Side-chain swaps in a minibinder against a hemerythrin-like protein

A glycine, with no side chain to cover its backbone, sits just before a proline in a largely helical site on the target, a hemerythrin-like domain-containing protein from Actinomycetes. All structures and outcomes here are computed, and none has been measured.

Target: MTTLAQALQQEHVDIDAGIDGEGTMLDAIAALRRHIYLEEELLFPPLREAGMLGPVMVMLLEHGQMWHLMDELEPILREDPADPRIGSLRRDLVAQIEAHNPKEEMILYPQADTALDEESSSELRDFLEAGSMPDGWVCDRA

Starting minibinder, 77 residues: SKKITAEEVIEIIKDLGRQMGMSEEEVILAIRLFEELAKNPNDPDAYRKVKEILEKYKDSLYLQSILTVFEVYLEQQ

Predicted structure:
């Protein structure tokens, strides 16, 4: 009964809480990668068809920057969760997310409920509920 | 691995400006700053000056996005 915009924004809230130290950072990174997958494969194509070419391209480029930060942070976390480099990399990722998320929430997400047809909406809702990112998937601009 | 072209950068600046309700003057400024950077893609002084001009608008989501696009373009050069 929630709108697509509300459901997508809720994932941002949950991911942000995980990045800020609620639960494990590795779980939060996995959730962020899954969220990027959902956007690039299920949300952005119909938004692009609806004429949001510039905003979608900017989001794709920022996803690439975020992906590189996650790629740097993840092996350090797995090797030694007390590594002193984690603090600065986490702060860099948080800063990137804080610049990125408001643009999606203000510009792209409000268009989701009108731009996606019923079939696409159902596919996106099914993924939000129980979908998984395919192993080995990498975002478009990584 | 896909490279973004200078023509694509200009189209992004225009389309993003339209979608975000930016003034014609702001869009023209962003295009001119990009064209200056594209002429001298390896000149750190040119990039620094562009960032200084855009700092006037540091709370602008539009200009933050434009800087992202500029950075990606320059990294490919």
């Amino acid at each position: 009964m929630t709108t697509l915009a509300q459901a997508l924004q809720q994932e941002h809230v949950d991911i942000d809480a995980g990045i800020d130290g609620e639960g494990t950072m590795l779980d939060a990174i996995a959730a962020l990668r899954r969220h990027i997958y959902l956007e690039e494969e299920l949300l952005f194509p119909p938004l692009r068809e609806a004429g949001m070419l510039g905003p979608v391209m900017v989001m794709l480029l920022e996803h690439g920057q975020m992906w590189h930060l996650m790629d740097e942070l993840e092996p350090i976390l797995r090797e030694d969760p007390a590594d002193p480099r984690i603090g600065s990399l986490r702060r860099d990722l948080v800063a990137q997310i804080e610049a990125h998320n408001p643009k999606e929430e203000m510009i792209l997400y409000p268009q989701a409920d009108t731009a996606l047809d019923e079939e696409s909406s159902s596919e996106l809702r099914d993924f939000l509920e129980a979908g998984s990112m395919p192993d080995g998937w990498v975002c478009d601009r990584a | 691995s896909k490279k973004i072209t200078a023509e694509e950068v200009i189209e992004i600046i225009k389309d993003l400006g339209r979608q975000m309700g930016m003034s014609e003057e702001e869009v023209i400024l962003a295009i001119r700053l990009f064209e200056e950077l594209a002429k001298n893609p390896n000149d750190p002084d040119a990039y620094r000056k562009v960032k200084e001009i855009l700092e006037k608008y540091k709370d602008s989501l539009y200009l933050q996005s434009i800087l992202t696009v500029f950075e990606v373009y320059l990294e490919q050069q």

The binder's helix 1 lies along the target's Gly54 and Pro55, helix 4 runs from its Leu61 to its Lys103 and Met106, and the N-terminal loop reaches its Arg141. Each round swaps binder residues in the best design so far and is compared with that design. The contact partners named belong to the target.

Round 1. K2E, L16I, L61I and E71K together rank far worse. In helix 1, Ile16 keeps the target's Val58 but loses Pro55, and in helix 4, Ile61 trades Met106 for Ala99. Positions 2 and 71 loosen their holds on Arg141 and Gln65. Isoleucine branches closer to the backbone than leucine, which may spoil the fit.

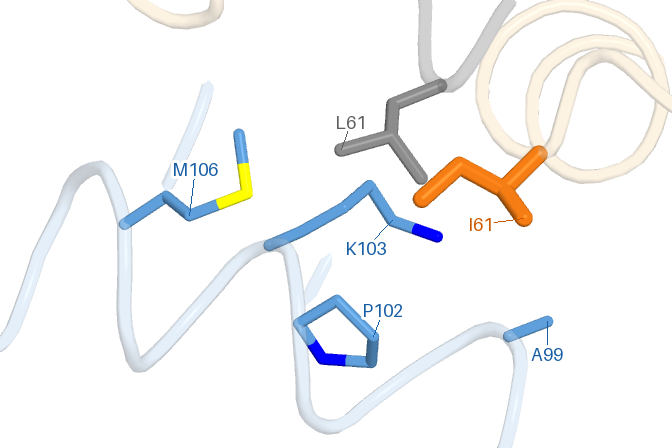
L61I beside Ala99, Lys103 and Met106, with the old side chain gray, the new one orange and target residues blue. Each close-up shows one of several predicted models, with close polar atoms joined by dashes; a bond that most other predictions lack is treated as absent in the text.

Round 2. I4V, I12R, L61Y and S65D bring a large predicted loss. The binder can no longer be placed reliably, so its new contacts are unknown. Ile12 had rested on the target's Met57 and Ser65 on Val58, greasy surfaces that probably suit charges poorly.

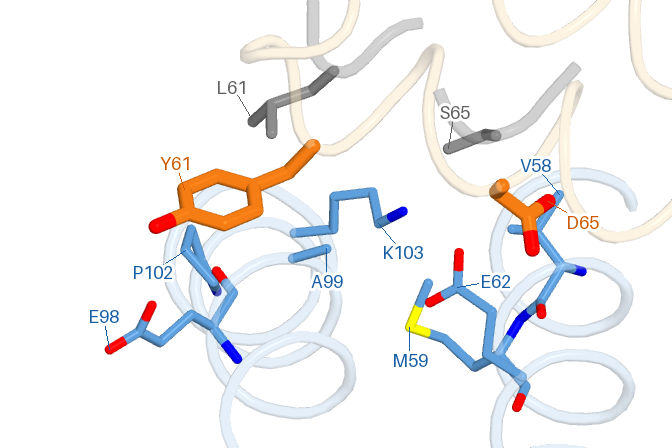
L61Y and S65D, laid onto the earlier pose, near the target's Val58, Glu62 and Lys103.

Round 3. With I12K, D15G, Q19R and E71F, the design is predicted to bind far worse, and its position is uncertain. The swaps remove the side chains that hydrogen-bonded to the target's backbone at Gly51, Leu53 and Gly54, and again put a charge where Ile12 met Met57. Either could contribute.

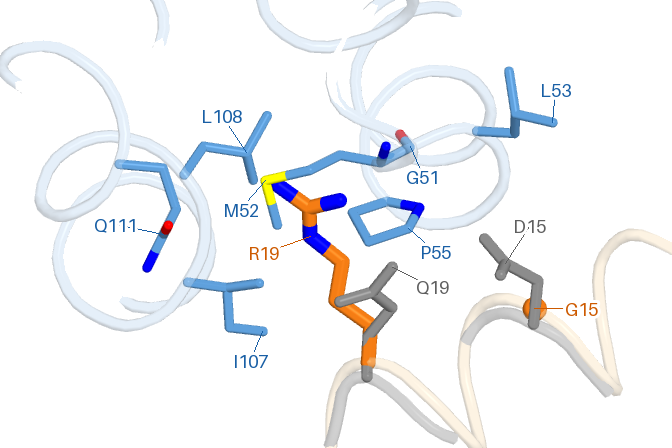
Q19R and D15G, laid onto the earlier pose, near the target's Gly51, Leu53 and Pro55.

Round 4. S65M and E71Q are predicted to strengthen binding, and both are kept. Ser65 touched the target's Val58 and hydrogen-bonded to Lys103. Met65 gives up that bond but nestles among Pro55, Val58, Lys103 and Ile107, as suits a long, flexible, nonpolar side chain. Position 71 still only grazes Gln65, so methionine is the likelier cause.

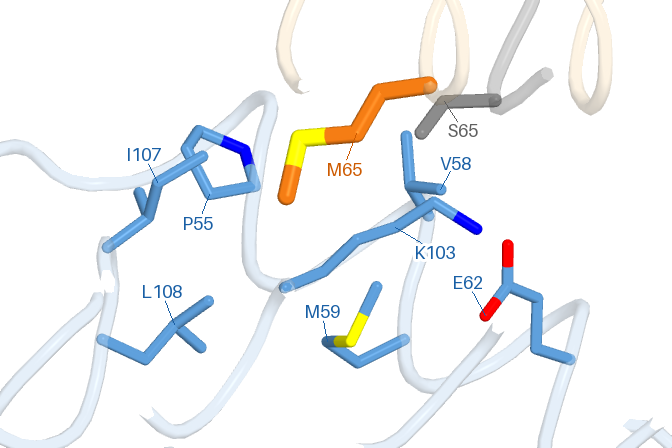
S65M among the target's Pro55, Val58, Lys103 and Ile107.

Round 5. The pair L61Q and Q71I ranks far worse, leaving no dependable model of the complex. The binder's Leu61 had lain against Lys103, Met106 and Ile107, and a polar amide plausibly matches that carbon-rich patch badly.

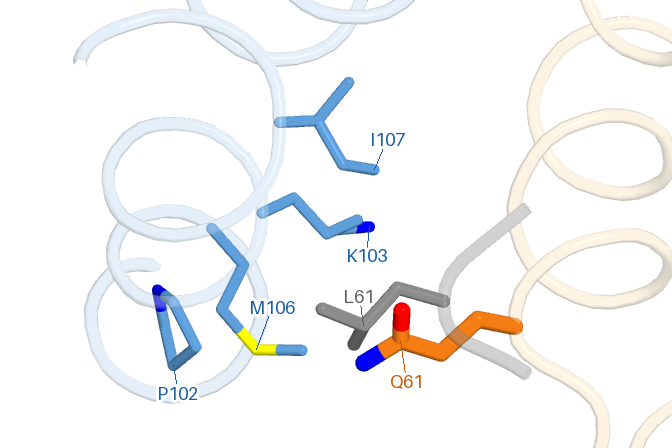
L61Q near the target's Lys103, Met106 and Ile107.

Round 6. K3S, M65I, V69I and Q71N are predicted to be very damaging, and the docking becomes uncertain. Of the old residues, only Met65 made substantial contact. Isoleucine is also nonpolar, but may be too short and stiff to span the target's Pro55 and Lys103.

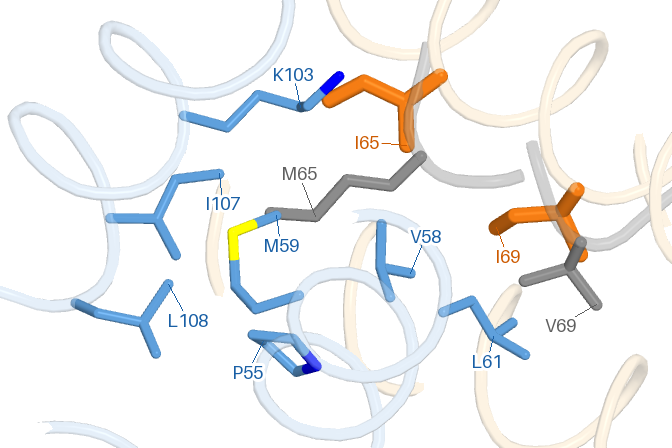
M65I and V69I near the target's Val58, Leu61 and Lys103.

Round 7. K2E, I4L, D15N and Q19N give a predicted gain, and all are carried forward. Asp15 bonded only to the backbone of the target's Gly54, while Asn15 also bonds to Gly51 and Leu53. Unlike aspartate, an amide can donate hydrogen bonds as well as accept them. Where Gln19 had lost steady contact, Asn19 bonds to the Gly51 backbone and touches Met52 and Pro55. Glu2 trades a salt bridge with Asp140 for a bond from its backbone to Arg141, the binder's Ser1 engages Arg141 and Ala142, and Leu4 stays peripheral. No swap can take sole credit.

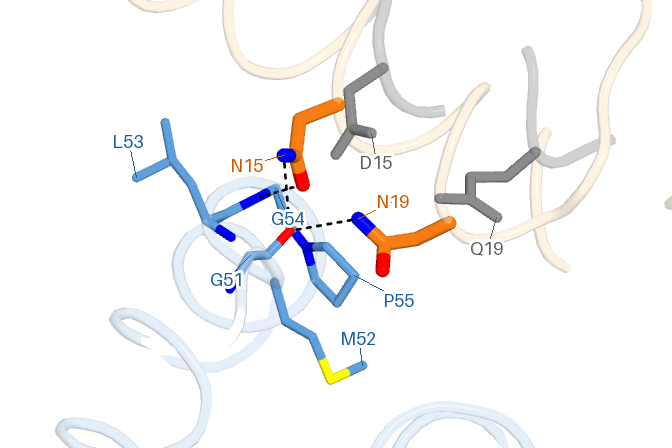
D15N and Q19N along the target's Gly51 to Pro55.

Round 8. E11S and N15D are predicted to be tolerated, with no real change, and are not kept. Position 11 lets go of the target's Leu53, and Asp15 retains only Gly54. Asn15's extra bonds therefore seem dispensable.

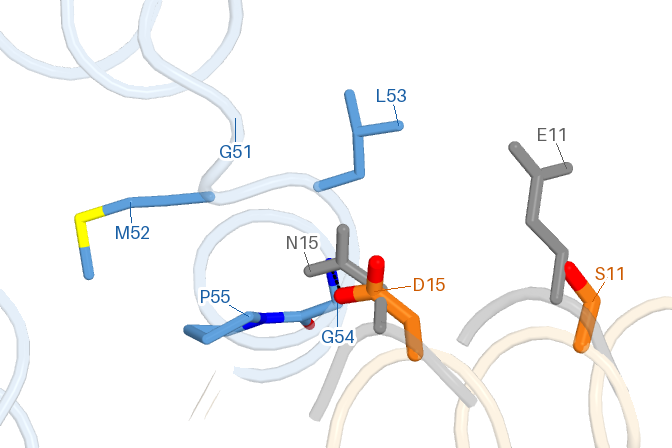
N15D and E11S near the target's Gly51, Leu53 and Gly54.

Round 9. Swapping in E2T, E11R, L16D and M20S is predicted to weaken binding greatly. Leu16 covered the target's Gly54, Pro55 and Val58, whereas Asp16 turns to Leu53 and the Gly54 backbone, and the binder's Asn15 loses Gly54. Arg11 keeps Leu53, Thr2 loses the bond to Arg141, and Ser20 leaves Ile107. The new hydrogen bonds apparently cannot repay the lost nonpolar contact.

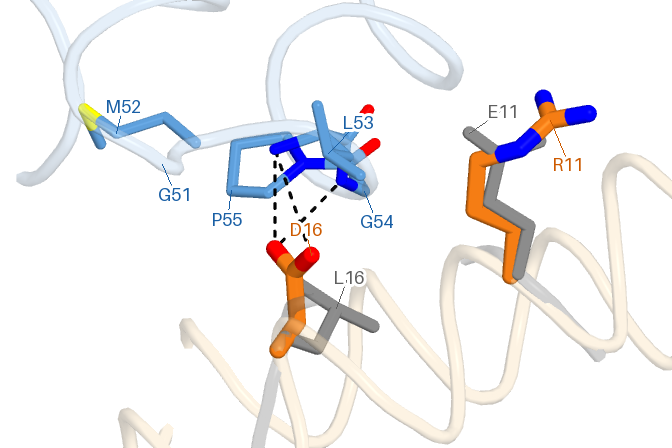
L16D and E11R near the target's Leu53 to Pro55, with the old binder laid onto the new pose.

Round 10. E7K, A30L, L33F and Y62F rank worse. None of the old residues held the target steadily, and Phe62 actually adds contact with Ile107, so the contacts do not explain this loss.

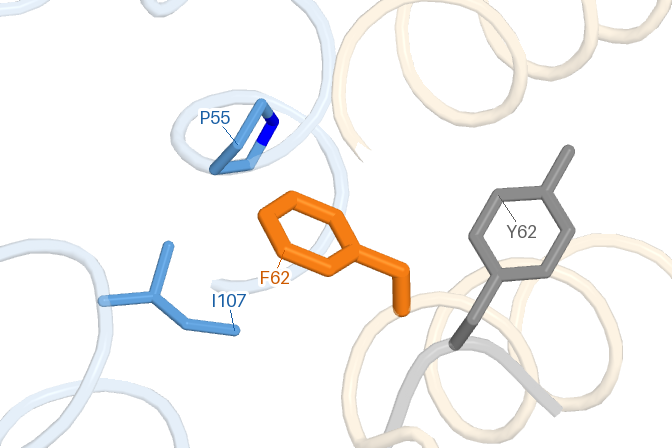
Y62F near the target's Pro55 and Ile107.

Round 11. For K3G and V72P, the predicted loss is large. Val72 leaned on the target's Leu61, but Pro72 does not, and proline, lacking a backbone NH, may distort helix 4. The backbone of Gly3 bonds to Arg141, while the binder's Ser1 and Glu2 lose their contacts with it.

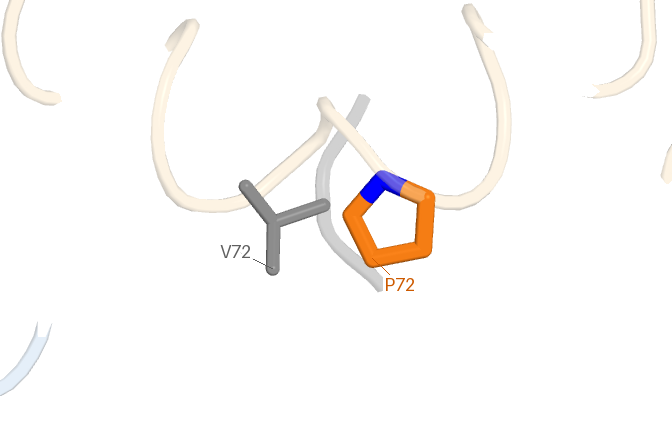
V72P, with the old binder laid onto the new pose and no target residue close enough to draw.

Round 12. The design with N19Q and M65H is predicted to bind much worse. Gln19 keeps the contacts of Asn19, while His65 retains the target's Val58 and Lys103 but misses Ile107. A rigid, polar ring probably fits this hollow less well than methionine, though the binder's Ser1 also comes away from Arg141 and Ala142.

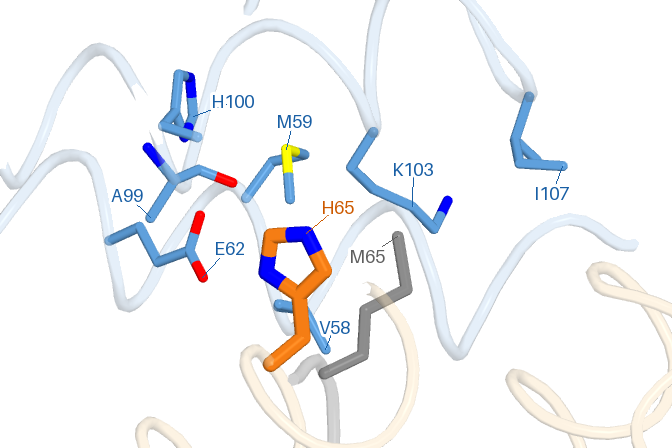
M65H among the target's Val58, Lys103 and Ile107.

Round 13. L4T and M20T rank far worse. Thr4 loses a faint contact with the target's Met57, and Thr20 only brushes Ile107, which Met20 had reached. The N-terminal bonds to Arg141 and Ala142 also go. Threonine may be too small and polar at either position.

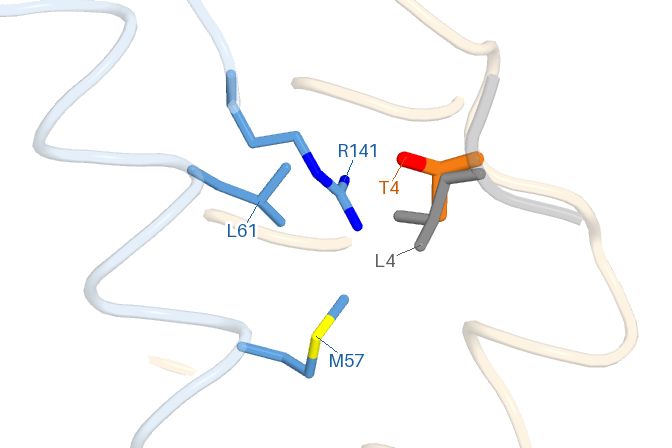
L4T near the target's Met57, Leu61 and Arg141.

Round 14. E2F, I12L, L16A and N19T are predicted to weaken binding sharply. Leu12 and Thr19 preserve their predecessors' contacts, but Ala16 falls short of the target's Pro55 and Val58, possibly leaving a gap. Phe2 touches Arg141 without the hydrogen bond, and the binder's Ser1 detaches.

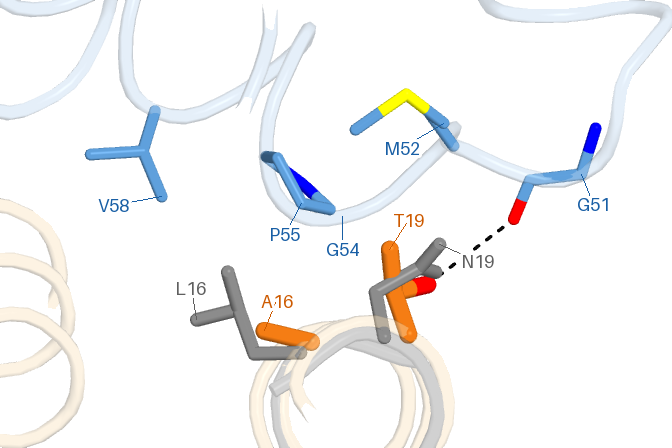
N19T and L16A near the target's Gly51, Pro55 and Val58.

Round 15. Combining N19Q, L33F, M65H and V72A brings a large predicted loss, with no trustworthy placement. The pair from round 12 returns, so removing Met65 from the target's Val58 and Lys103 is again a suspect.

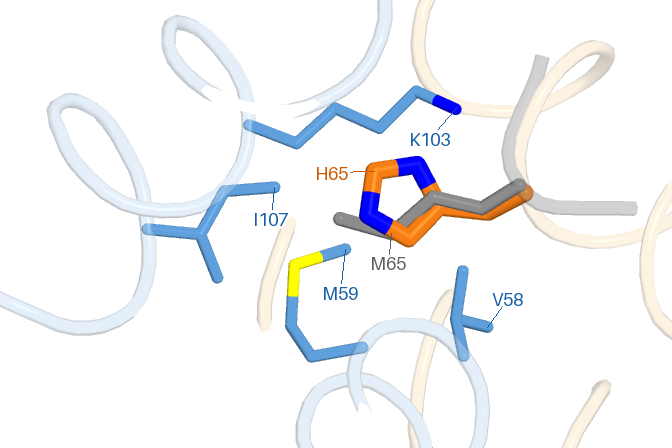
M65H near the target's Val58, Met59 and Lys103.

Round 16. E11W, L16M, L61R and V69M are predicted to be highly damaging, and the binding arrangement is unresolved. Both interface leucines go at once, and Arg61 would bring positive charge to the target's Met106 and Ile107, close to Lys103.

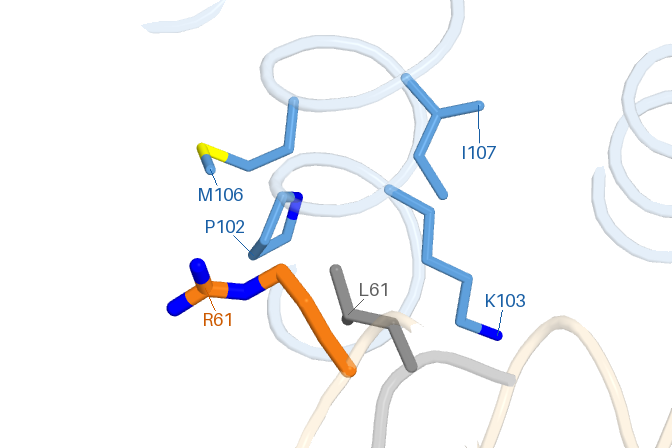
L61R near the target's Lys103, Met106 and Ile107.

Round 17. A30Q, K51D, K58R and V72G leave the ranking about level and are not adopted. The first three lie off the interface. Gly72 hardly reaches the target's Leu61, but the binder's Thr68 now does, perhaps compensating. Losing valine alone thus seems unlikely to explain round 11.

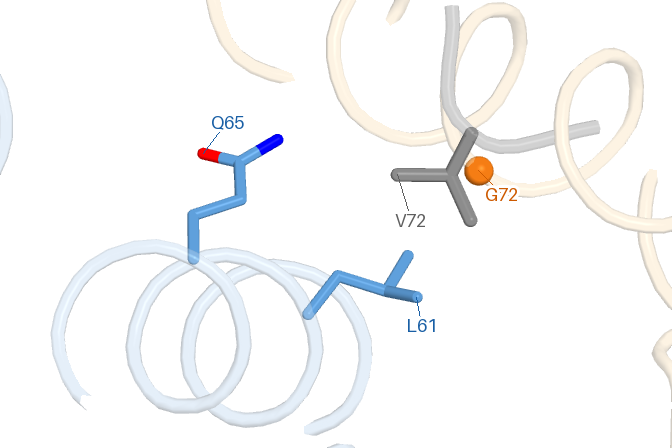
V72G near the target's Leu61 and Gln65.

Round 18. L29A, N42R, Y47H and L54A rank better and are kept. These positions, in helices 2 and 3 and the loop between them, make no steady target contact before or after, and the binder's Met65 even loses Ile107. The contacts do not account for the gain, which might come from the binder's own fold.

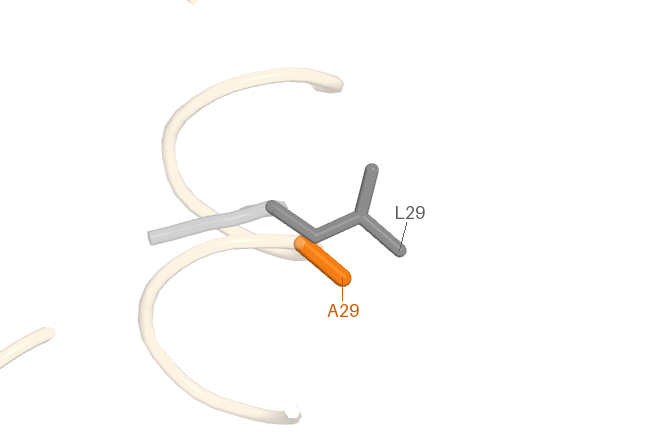
L29A, with no target residue near enough to draw.

The best design overall carries the swaps of rounds 4, 7 and 18. It ranks far better than the start, and its interface is predicted with confidence.

Final minibinder: SEKLTAEEVIEIIKNLGRNMGMSEEEVIAAIRLFEELAKNPRDPDAHRKVKEIAEKYKDSLYLQMILTVFQVYLEQQ

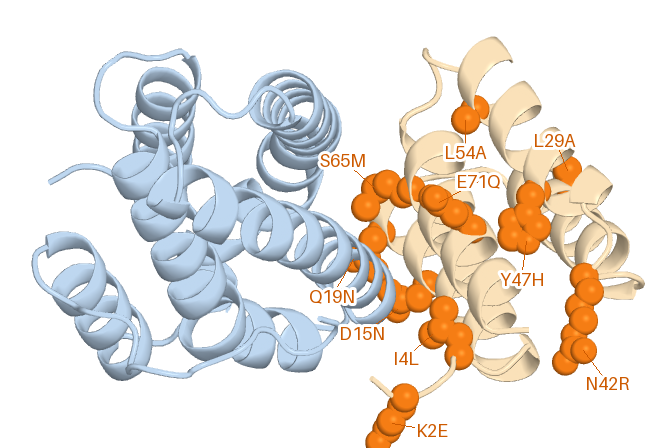
The final complex, with the target pale blue, the binder pale orange and side chains that differ from the start as orange spheres.

The predictions favor a nonpolar center on the binder: Leu16 over the target's Gly54, Pro55 and Val58, Met65 between Pro55, Val58 and Lys103, and Leu61 against Lys103, Met106 and Ile107. Around these, Ile12 covers the target's Met57 and Met20 reaches Ile107. At the rim, they favor small polar side chains at binder positions 15 and 19, bonded to the target's backbone from Gly51 to Gly54, with asparagine at both, though aspartate appears acceptable at 15. The best design also holds its N-terminus against the target's Arg141 and Ala142.

Since the swaps came in groups, each preference is an inference. The predictions argue against charge at binder positions 12, 16 and 61, against replacing Leu16, Leu61 or Met65 even with similar nonpolar residues, against shortening Met20 to a small polar side chain, and against proline in helix 4.